# Substitutions in a minibinder against Na(+)-translocating NADH-quinone reductase subunit F

The target, from subunit F of the Mesonia enzyme: MAFKKRTEKAISKLYIAFHKGELHPNCHCKCAVGNILNQADFWAGFSDNIGKGNLNYVGKVHQVLGRKYAGFTPQELLNIEVIFLKKLKYNSSRNGSYNQDDLFYGLEAVIKYLCQLDKQPNLLRIEELLDYQPKKTSLLV

The starting binder, 66 residues long: SMSFKEKKKKAEELIEELKEKVGDNIDVRAAVKLLSFVLKEFDDEDDEEKLDKLIQLMEEVLEDFQ

Here is the predicted structure of the unmutated complex.
Amino acid sequence: MAFKKRTEKAISKLYIAFHKGELHPNCHCKCAVGNILNQADFWAGFSDNIGKGNLNYVGKVHQVLGRKYAGFTPQELLNIEVIFLKKLKYNSSRNGSYNQDDLFYGLEAVIKYLCQLDKQPNLLRIEELLDYQPKKTSLLV
Amino acid sequence: SMSFKEKKKKAEELIEELKEKVGDNIDVRAAVKLLSFVLKEFDDEDDEEKLDKLIQLMEEVLEDFQ
């Protein structure tokens, strides 16, 4: 089994943020993509509405130039975040907190996407990969 | 067919057209600043494919604001 190095590094950073309590959907530097980019928020400038996953014109220029960040294109970074936020049912006007199980299922969706990008779609044992056992499965959503 | 220098000049002309016709759009202004910087650094024919794609993108933007 061979993940690409970008995927191994991304999972490692998400693992650390998840267990240190540094995975916060309300902050661009501490959300899924922010943590992959070492708590950076410049990637938020690639879209006028991150939740929709569409590049703005600046993001399109970066993409056309072939720029990659932590090994991901601007569009791939937006896809990662949209998948994470969508699984969490994120709402920016909601004052909700997200418990550790919620964050786990968000990361599970992200890791499955990363596996699809690496053409490794049958990865099992996300609980082992993140070293975490949620109280119930994500099969309900 | 257009040379790399001719394409670069066309791209610069498209940037000026974007500034003139749609320069009050914040997203376009931010993109134009980035494009202006990038084009000054394009001195290598290895950049020709990127230059073609940037030209196409600018033409599409101009059509969106028709």
């Amino acid at each position: 089994m061979a993940f690409k190095k970008r995927t191994e590094k991304a999972i490692s950073k998400l693992y650390i943020a998840f267990h240190k309590g540094e995975l916060h959907p309300n902050c661009h530097c501490k959300c899924a993509v922010g943590n992959i980019l070492n708590q950076a928020d410049f990637w938020a400038g690639f879209s006028d509405n991150i939740g929709k996953g569409n590049l703005n014109y600046v993001g399109k220029v970066h993409q056309v130039l072939g720029r990659k960040y932590a090994g991901f294109t601007p569009q791939e970074l937006l896809n990662i975040e949209v998948i994470f936020l969508k699984k969490l049912k994120y709402n920016s006007s909601r004052n909700g907190s997200y418990n550790q199980d919620d964050l786990f299922y968000g990361l599970e969706a992200v890791i499955k996407y990363l596996c699809q990008l690496d053409k490794q779609p049958n990865l099992l044992r996300i609980e082992e990969l993140l070293d975490y056992q949620p109280k119930k499965t994500s099969l309900l959503v | 067919s257009m040379s790399f220098k001719e394409k670069k000049k066309k791209a610069e002309e498209l940037i000026e057209e974007l500034k003139e016709k749609v320069g009050d759009n914040i997203d376009v202004r931010a993109a134009v600043k980035l494009l202006s910087f990038v084009l000054k650094e394009f001195d290598d024919e290895d950049d020709e494919e990127k230059l073609d794609k940037l030209i196409q993108l600018m033409e599409e933007v101009l059509e969106d604001f028709q």

The site centred on a helical stretch of the target bearing Tyr57, Val58, Lys60, Val61, His62, Val64 and Leu65, with Asp48, Asn56 and Arg67 in nearby loops. The binder's second and third helices lay against it. All structures and outcomes here were computed, and none was measured.

## Threonine in place of Val61

The verdict on this variant was a predicted loss of binding. In the third helix, binder Val61 had packed against target Tyr57, but with threonine no reliable pose emerged. Trading a methyl for a hydroxyl may have been costly in these surroundings.

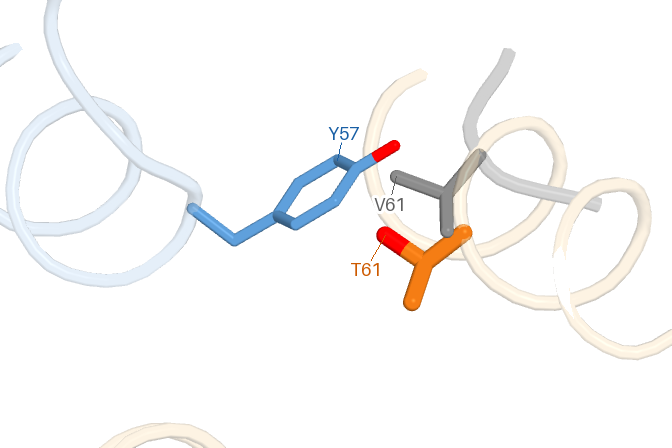
Threonine in place of binder Val61 beside target Tyr57, with the old side chain gray, the new one orange and target residues blue. Here and below, any dashes link polar atoms that lie close in one sampled model; some don't hold up in repeat predictions, and the text doesn't count them.

## Histidine in place of Asn25

Introduced into the binder, this histidine was a neutral change for predicted binding. Neither side chain held a steady target contact from this loop position, and the starting design was retained.

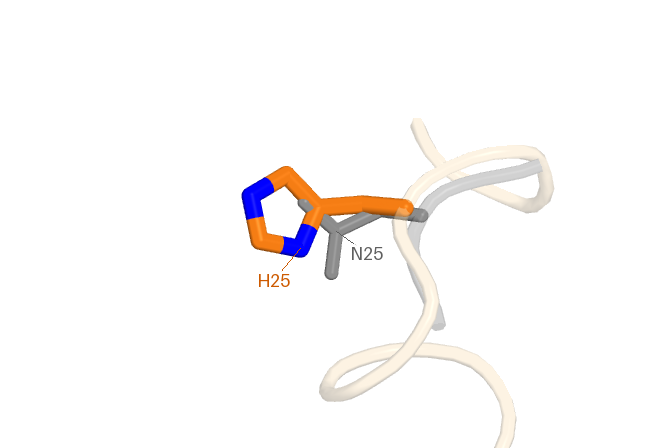
Histidine in place of binder Asn25, with no target residue near enough to draw.

## Asparagine in place of Asp27, isoleucine in place of Leu35

The predicted effect of this second-helix pair was much stronger binding, and the variant became the best design so far. Binder Asp27 had touched target Asn56 and Tyr57 but sat near the like charge of target Asp48. Asparagine gave up those contacts and hydrogen-bonded to Asp48, while isoleucine kept leucine's packing on target Val61. Relief of repulsion is a plausible explanation, though neither substitution was tried alone.

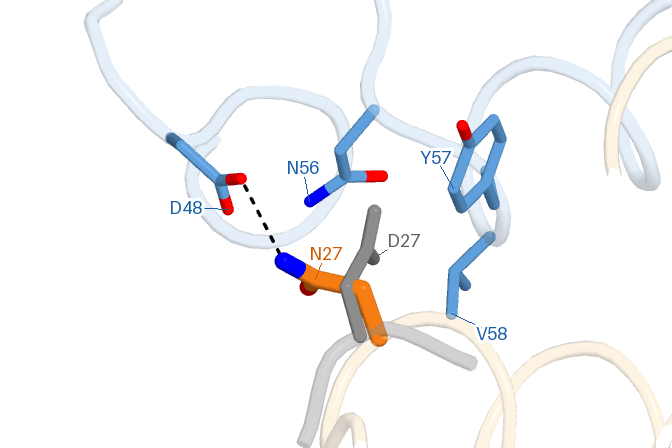
Asparagine in place of binder Asp27, with target Asp48, Asn56, Tyr57 and Val58.

## Isoleucine in place of Leu34

This variant was computed to be beneficial and was carried forward. In the second helix, leucine had touched target Val61 and His62, whereas isoleucine touched only Val61. The contacts alone did not explain the gain.

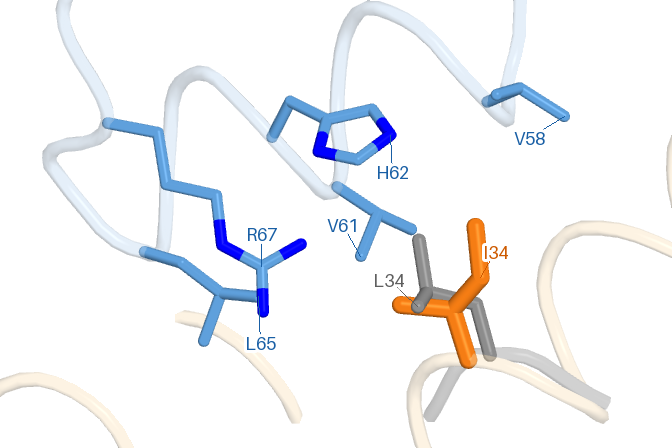
Isoleucine in place of binder Leu34, with target Val58, Val61, His62, Leu65 and Arg67.

## Valine in place of Leu57, lysine in place of Glu60, tyrosine in place of Phe65

Together, these third-helix substitutions were a large predicted setback, leaving no dependable pose. Binder Leu57 had packed on target Lys60 and Val61, and binder Phe65 on target Tyr57. Binder Glu60 had formed a salt bridge with target Lys60, so lysine there may have turned attraction into repulsion, but the three effects could not be separated.

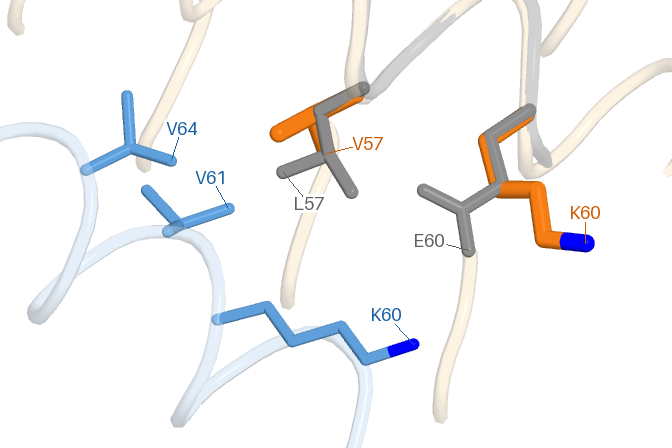
Valine in place of binder Leu57 and lysine in place of Glu60, laid onto the earlier pose with target Lys60, Val61 and Val64.

## Histidine in place of Leu57

Binding was expected to become much weaker, and the complex could not be modelled with confidence. A polar ring was probably a poor replacement for leucine against target Val61 and the hydrocarbon stem of target Lys60.

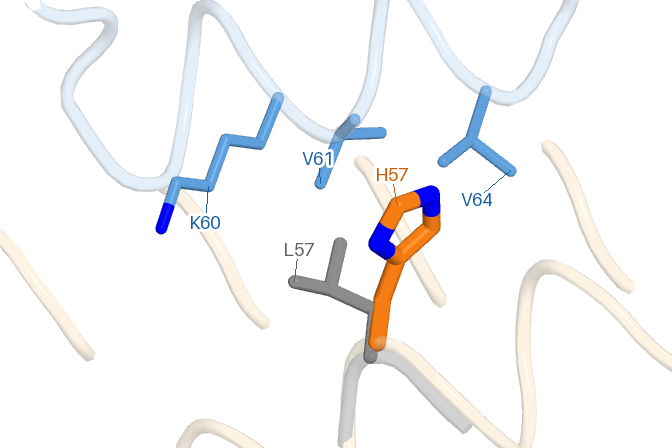
Histidine in place of binder Leu57, laid onto the earlier pose with target Lys60, Val61 and Val64.

## Tyrosine in place of Ile35

The prediction for this variant was strongly detrimental. Isoleucine had rested on target Val61, and tyrosine gave no credible pose. A space that accepted leucine or isoleucine was perhaps too tight for an aromatic ring.

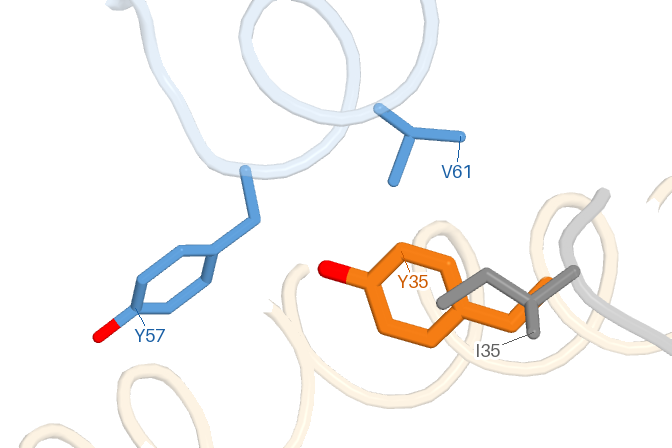
Tyrosine in place of binder Ile35, laid onto the earlier pose with target Tyr57 and Val61.

## Valine in place of Ala31

Placed in the second helix, valine was a setback for modelled binding. Alanine had packed on target Tyr57. Valine also reached target Val58 and Val61, but binder Val28 lost its contact with Tyr57, suggesting that the extra bulk disturbed the fit.

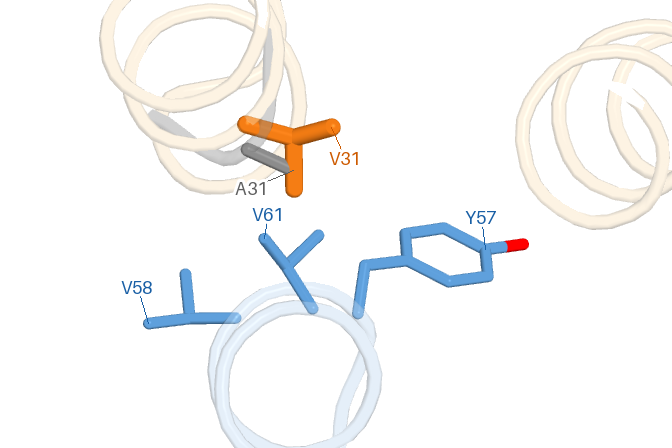
Valine in place of binder Ala31, with target Tyr57, Val58 and Val61.

## Glycine in place of Ala31, threonine in place of Val61, isoleucine in place of Phe65

The computed effect was neither stronger nor weaker binding, and the set was not kept. All three original residues had packed on target Tyr57. Glycine only grazed the target and isoleucine made no steady contact, while threonine packed on Tyr57 and hydrogen-bonded to it as binder Asp64 lost its own bond there.

Binder Asn27 also left target Asp48 to touch target Asn56 and bond to the backbone of Tyr57 and Val58. Gains and losses may have cancelled.

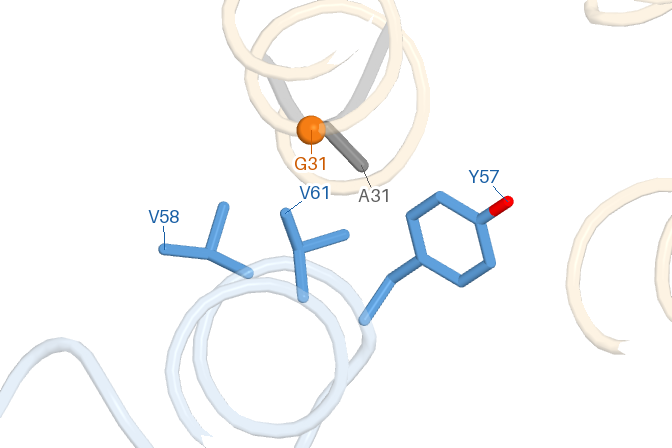
Glycine in place of binder Ala31, with target Tyr57, Val58 and Val61.

## Serine in place of Phe65

The computed verdict was detrimental. Phenylalanine, near the binder's C-terminus, had packed on target Tyr57, whereas serine had no lasting contact. Losing that aromatic packing probably accounted for the decline.

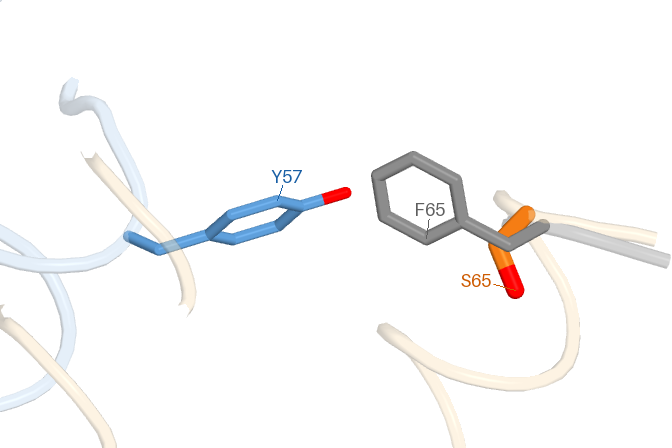
Serine in place of binder Phe65, with target Tyr57.

## Leucine in place of Val61

In this binder, leucine was a large setback for predicted binding. It packed on target Tyr57 just as valine had, so the contacts offered no explanation, although the longer side chain may have fitted poorly.

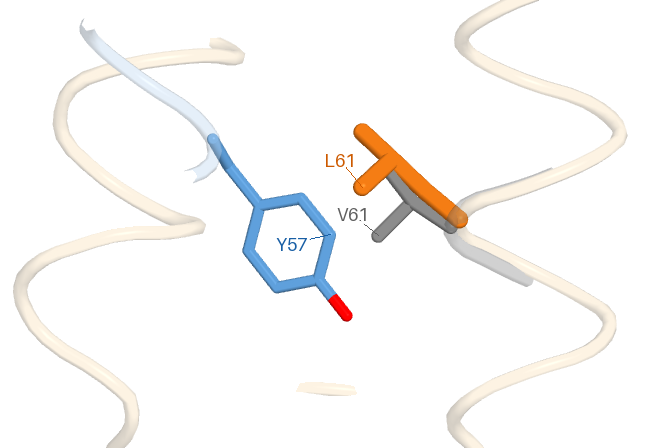
Leucine in place of binder Val61, with target Tyr57.

## Glutamate in place of Ala30

Binding was expected to strengthen, and this variant became the best design so far. Both side chains merely brushed target Val58 from the second helix. Binder Asn27 gained packing on target Asn56, so the benefit may have been indirect.

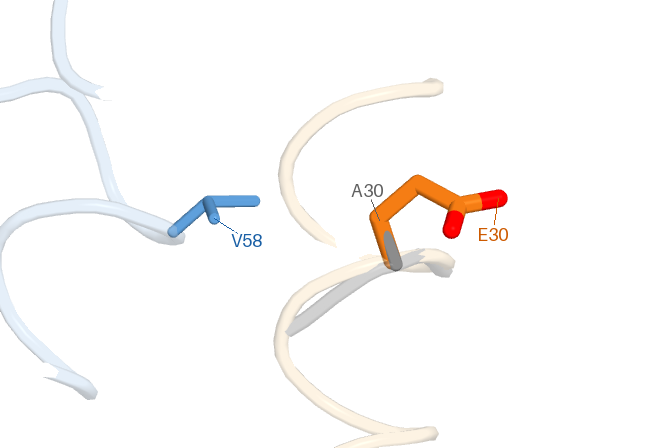
Glutamate in place of binder Ala30, with target Val58.

## Proline in place of Phe42, methionine in place of Leu54, alanine in place of Val61

This variant was predicted to be detrimental. Proline lost the loop's faint contact with target Leu65, and methionine only skimmed target Val64 and Leu65, where leucine had packed. Alanine still touched target Tyr57, but binder Phe65 no longer did. Binder Leu57 gained a contact with target Val64, yet looser packing overall was a plausible cause.

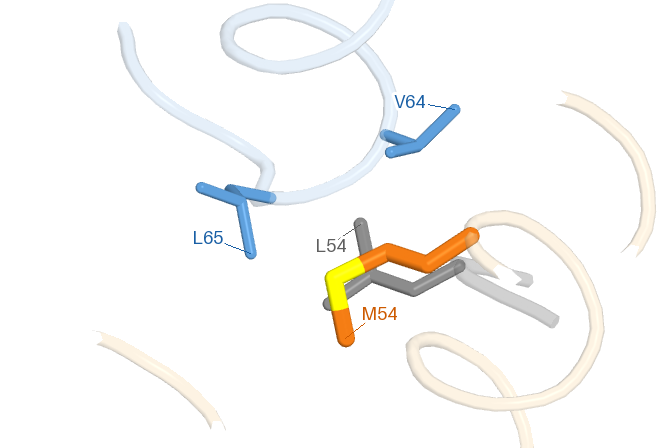
Methionine in place of binder Leu54, with target Val64 and Leu65.

## Histidine in place of Asn25, alanine in place of Val28, threonine in place of Val61

Introduced together, these improved predicted binding, and all were carried forward. Histidine now packed on target Tyr57 from the loop, while alanine and threonine kept the valines' contacts with that ring. Binder Asn27 exchanged its bond to target Asp48 for bonds to the backbone of target Tyr57 and Val58, and packed on Val58.

In the starting design, the histidine alone had been neutral and the threonine alone detrimental. The smaller alanine may have made room for this arrangement, but it was never tested by itself.

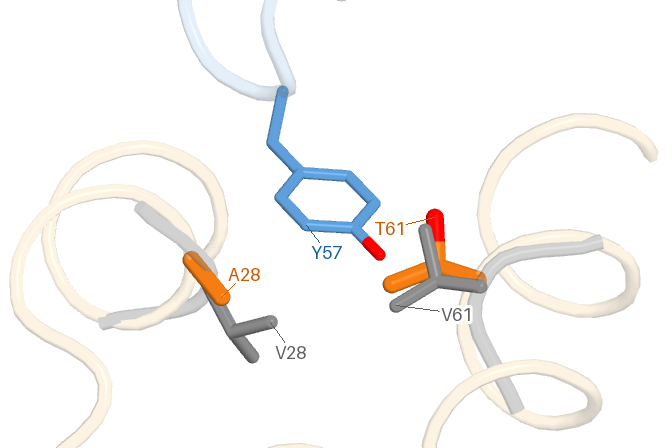
Alanine in place of binder Val28 and threonine in place of Val61, with target Tyr57.

## Phenylalanine in place of Ala28

The predicted result was much weaker binding. Phenylalanine still packed on target Tyr57, but binder His25 lost that contact, and binder Asn27 abandoned its backbone bonds and returned to target Asp48. The bulky ring seemed to undo the previous arrangement.

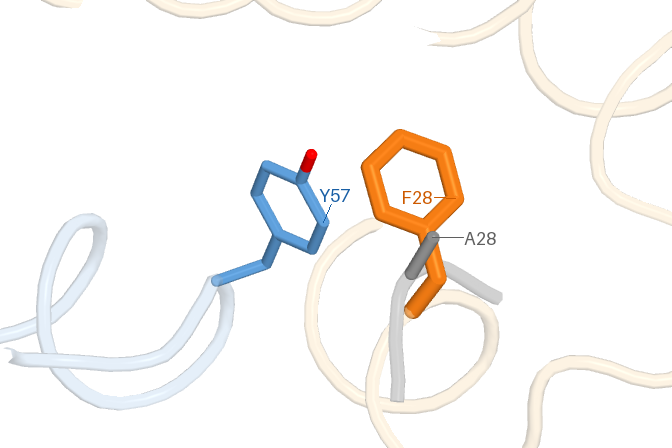
Phenylalanine in place of binder Ala28, with target Tyr57.

## Valine in place of Ile34, isoleucine in place of Val38, leucine in place of Phe65

The modelled verdict was a loss of binding. The first two kept their packing on target Val61 and Leu65, respectively. Leucine scarcely reached target Tyr57, and binder Asp64 stopped packing on it. Poorer cover of that ring may have contributed, though no substitution was isolated.

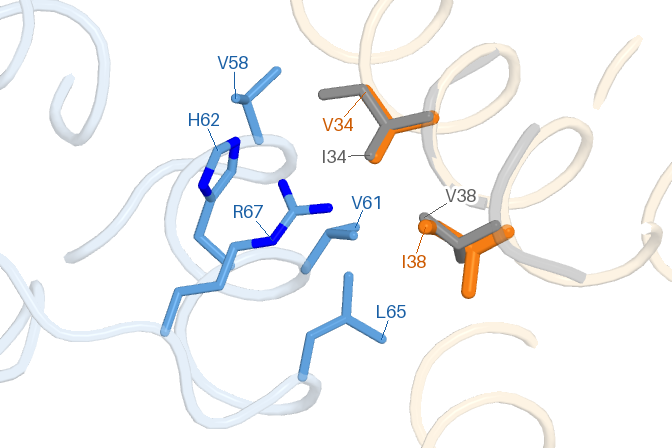
Valine in place of binder Ile34 and isoleucine in place of Val38, with target Val58, Val61, His62, Leu65 and Arg67.

## Methionine in place of Val38, valine in place of Leu57, methionine in place of Phe65

This combination was a large predicted setback and yielded no trustworthy pose. The original residues had packed on target Leu65, on target Lys60, Val61 and Val64, and on target Tyr57, respectively. Shortening binder Leu57 was one suspect among the three.

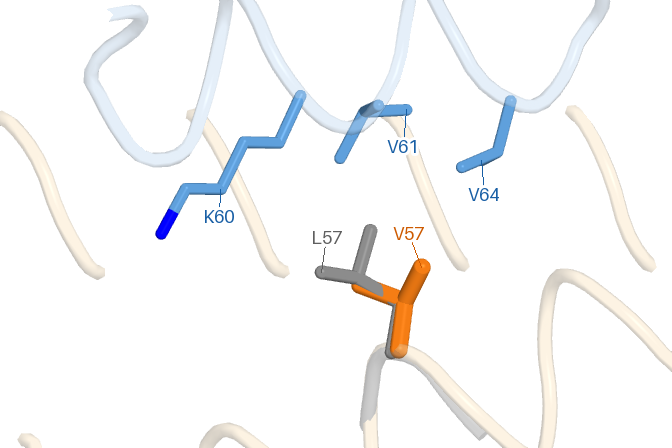
Valine in place of binder Leu57, laid onto the earlier pose with target Lys60, Val61 and Val64.

## What the target wants from a binder

The best design overall: SMSFKEKKKKAEELIEELKEKVGDHINAREAVKIISFVLKEFDDEDDEEKLDKLIQLMEETLEDFQ

It carried His25, Asn27, Ala28, Glu30, Ile34, Ile35 and Thr61. It was predicted to bind far better than the starting design, with a confidently modelled interface.

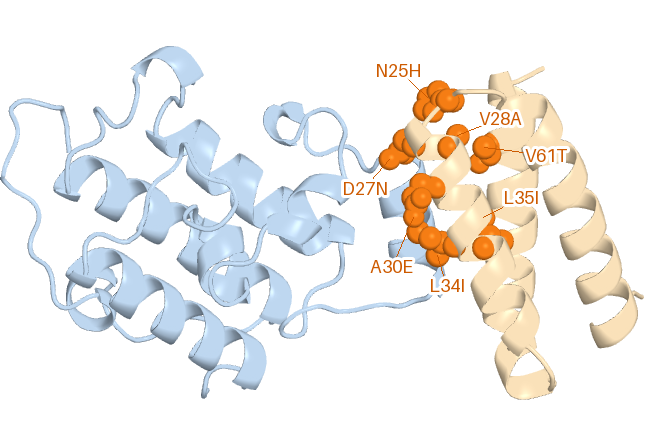
The final complex, with the target pale blue, the binder pale orange and the changed side chains as orange spheres.

The predictions favored surrounding target Tyr57 with small side chains at binder positions 28, 31 and 61, together with His25, Asp64 and Phe65. Threonine at 61 suited only some combinations. Neutral Asn27 bonded to the target backbone near Asp48, and glutamate was preferred to alanine at binder position 30.

Along the rest of the target helix, the predictions favored aliphatic packing: binder Ile34 and Ile35 on target Val61, Val38 and Leu54 on target Leu65, and Leu57 across target Lys60, Val61 and Val64. Binder Lys50 added a hydrogen bond to the backbone of target Leu65.

They disfavored extra bulk at binder positions 28, 31, 35 and 61, histidine at 57 and serine at 65. On the less direct evidence of combined substitutions, they also argued against shortening binder Leu57 or placing like charges beside target Asp48 and Lys60.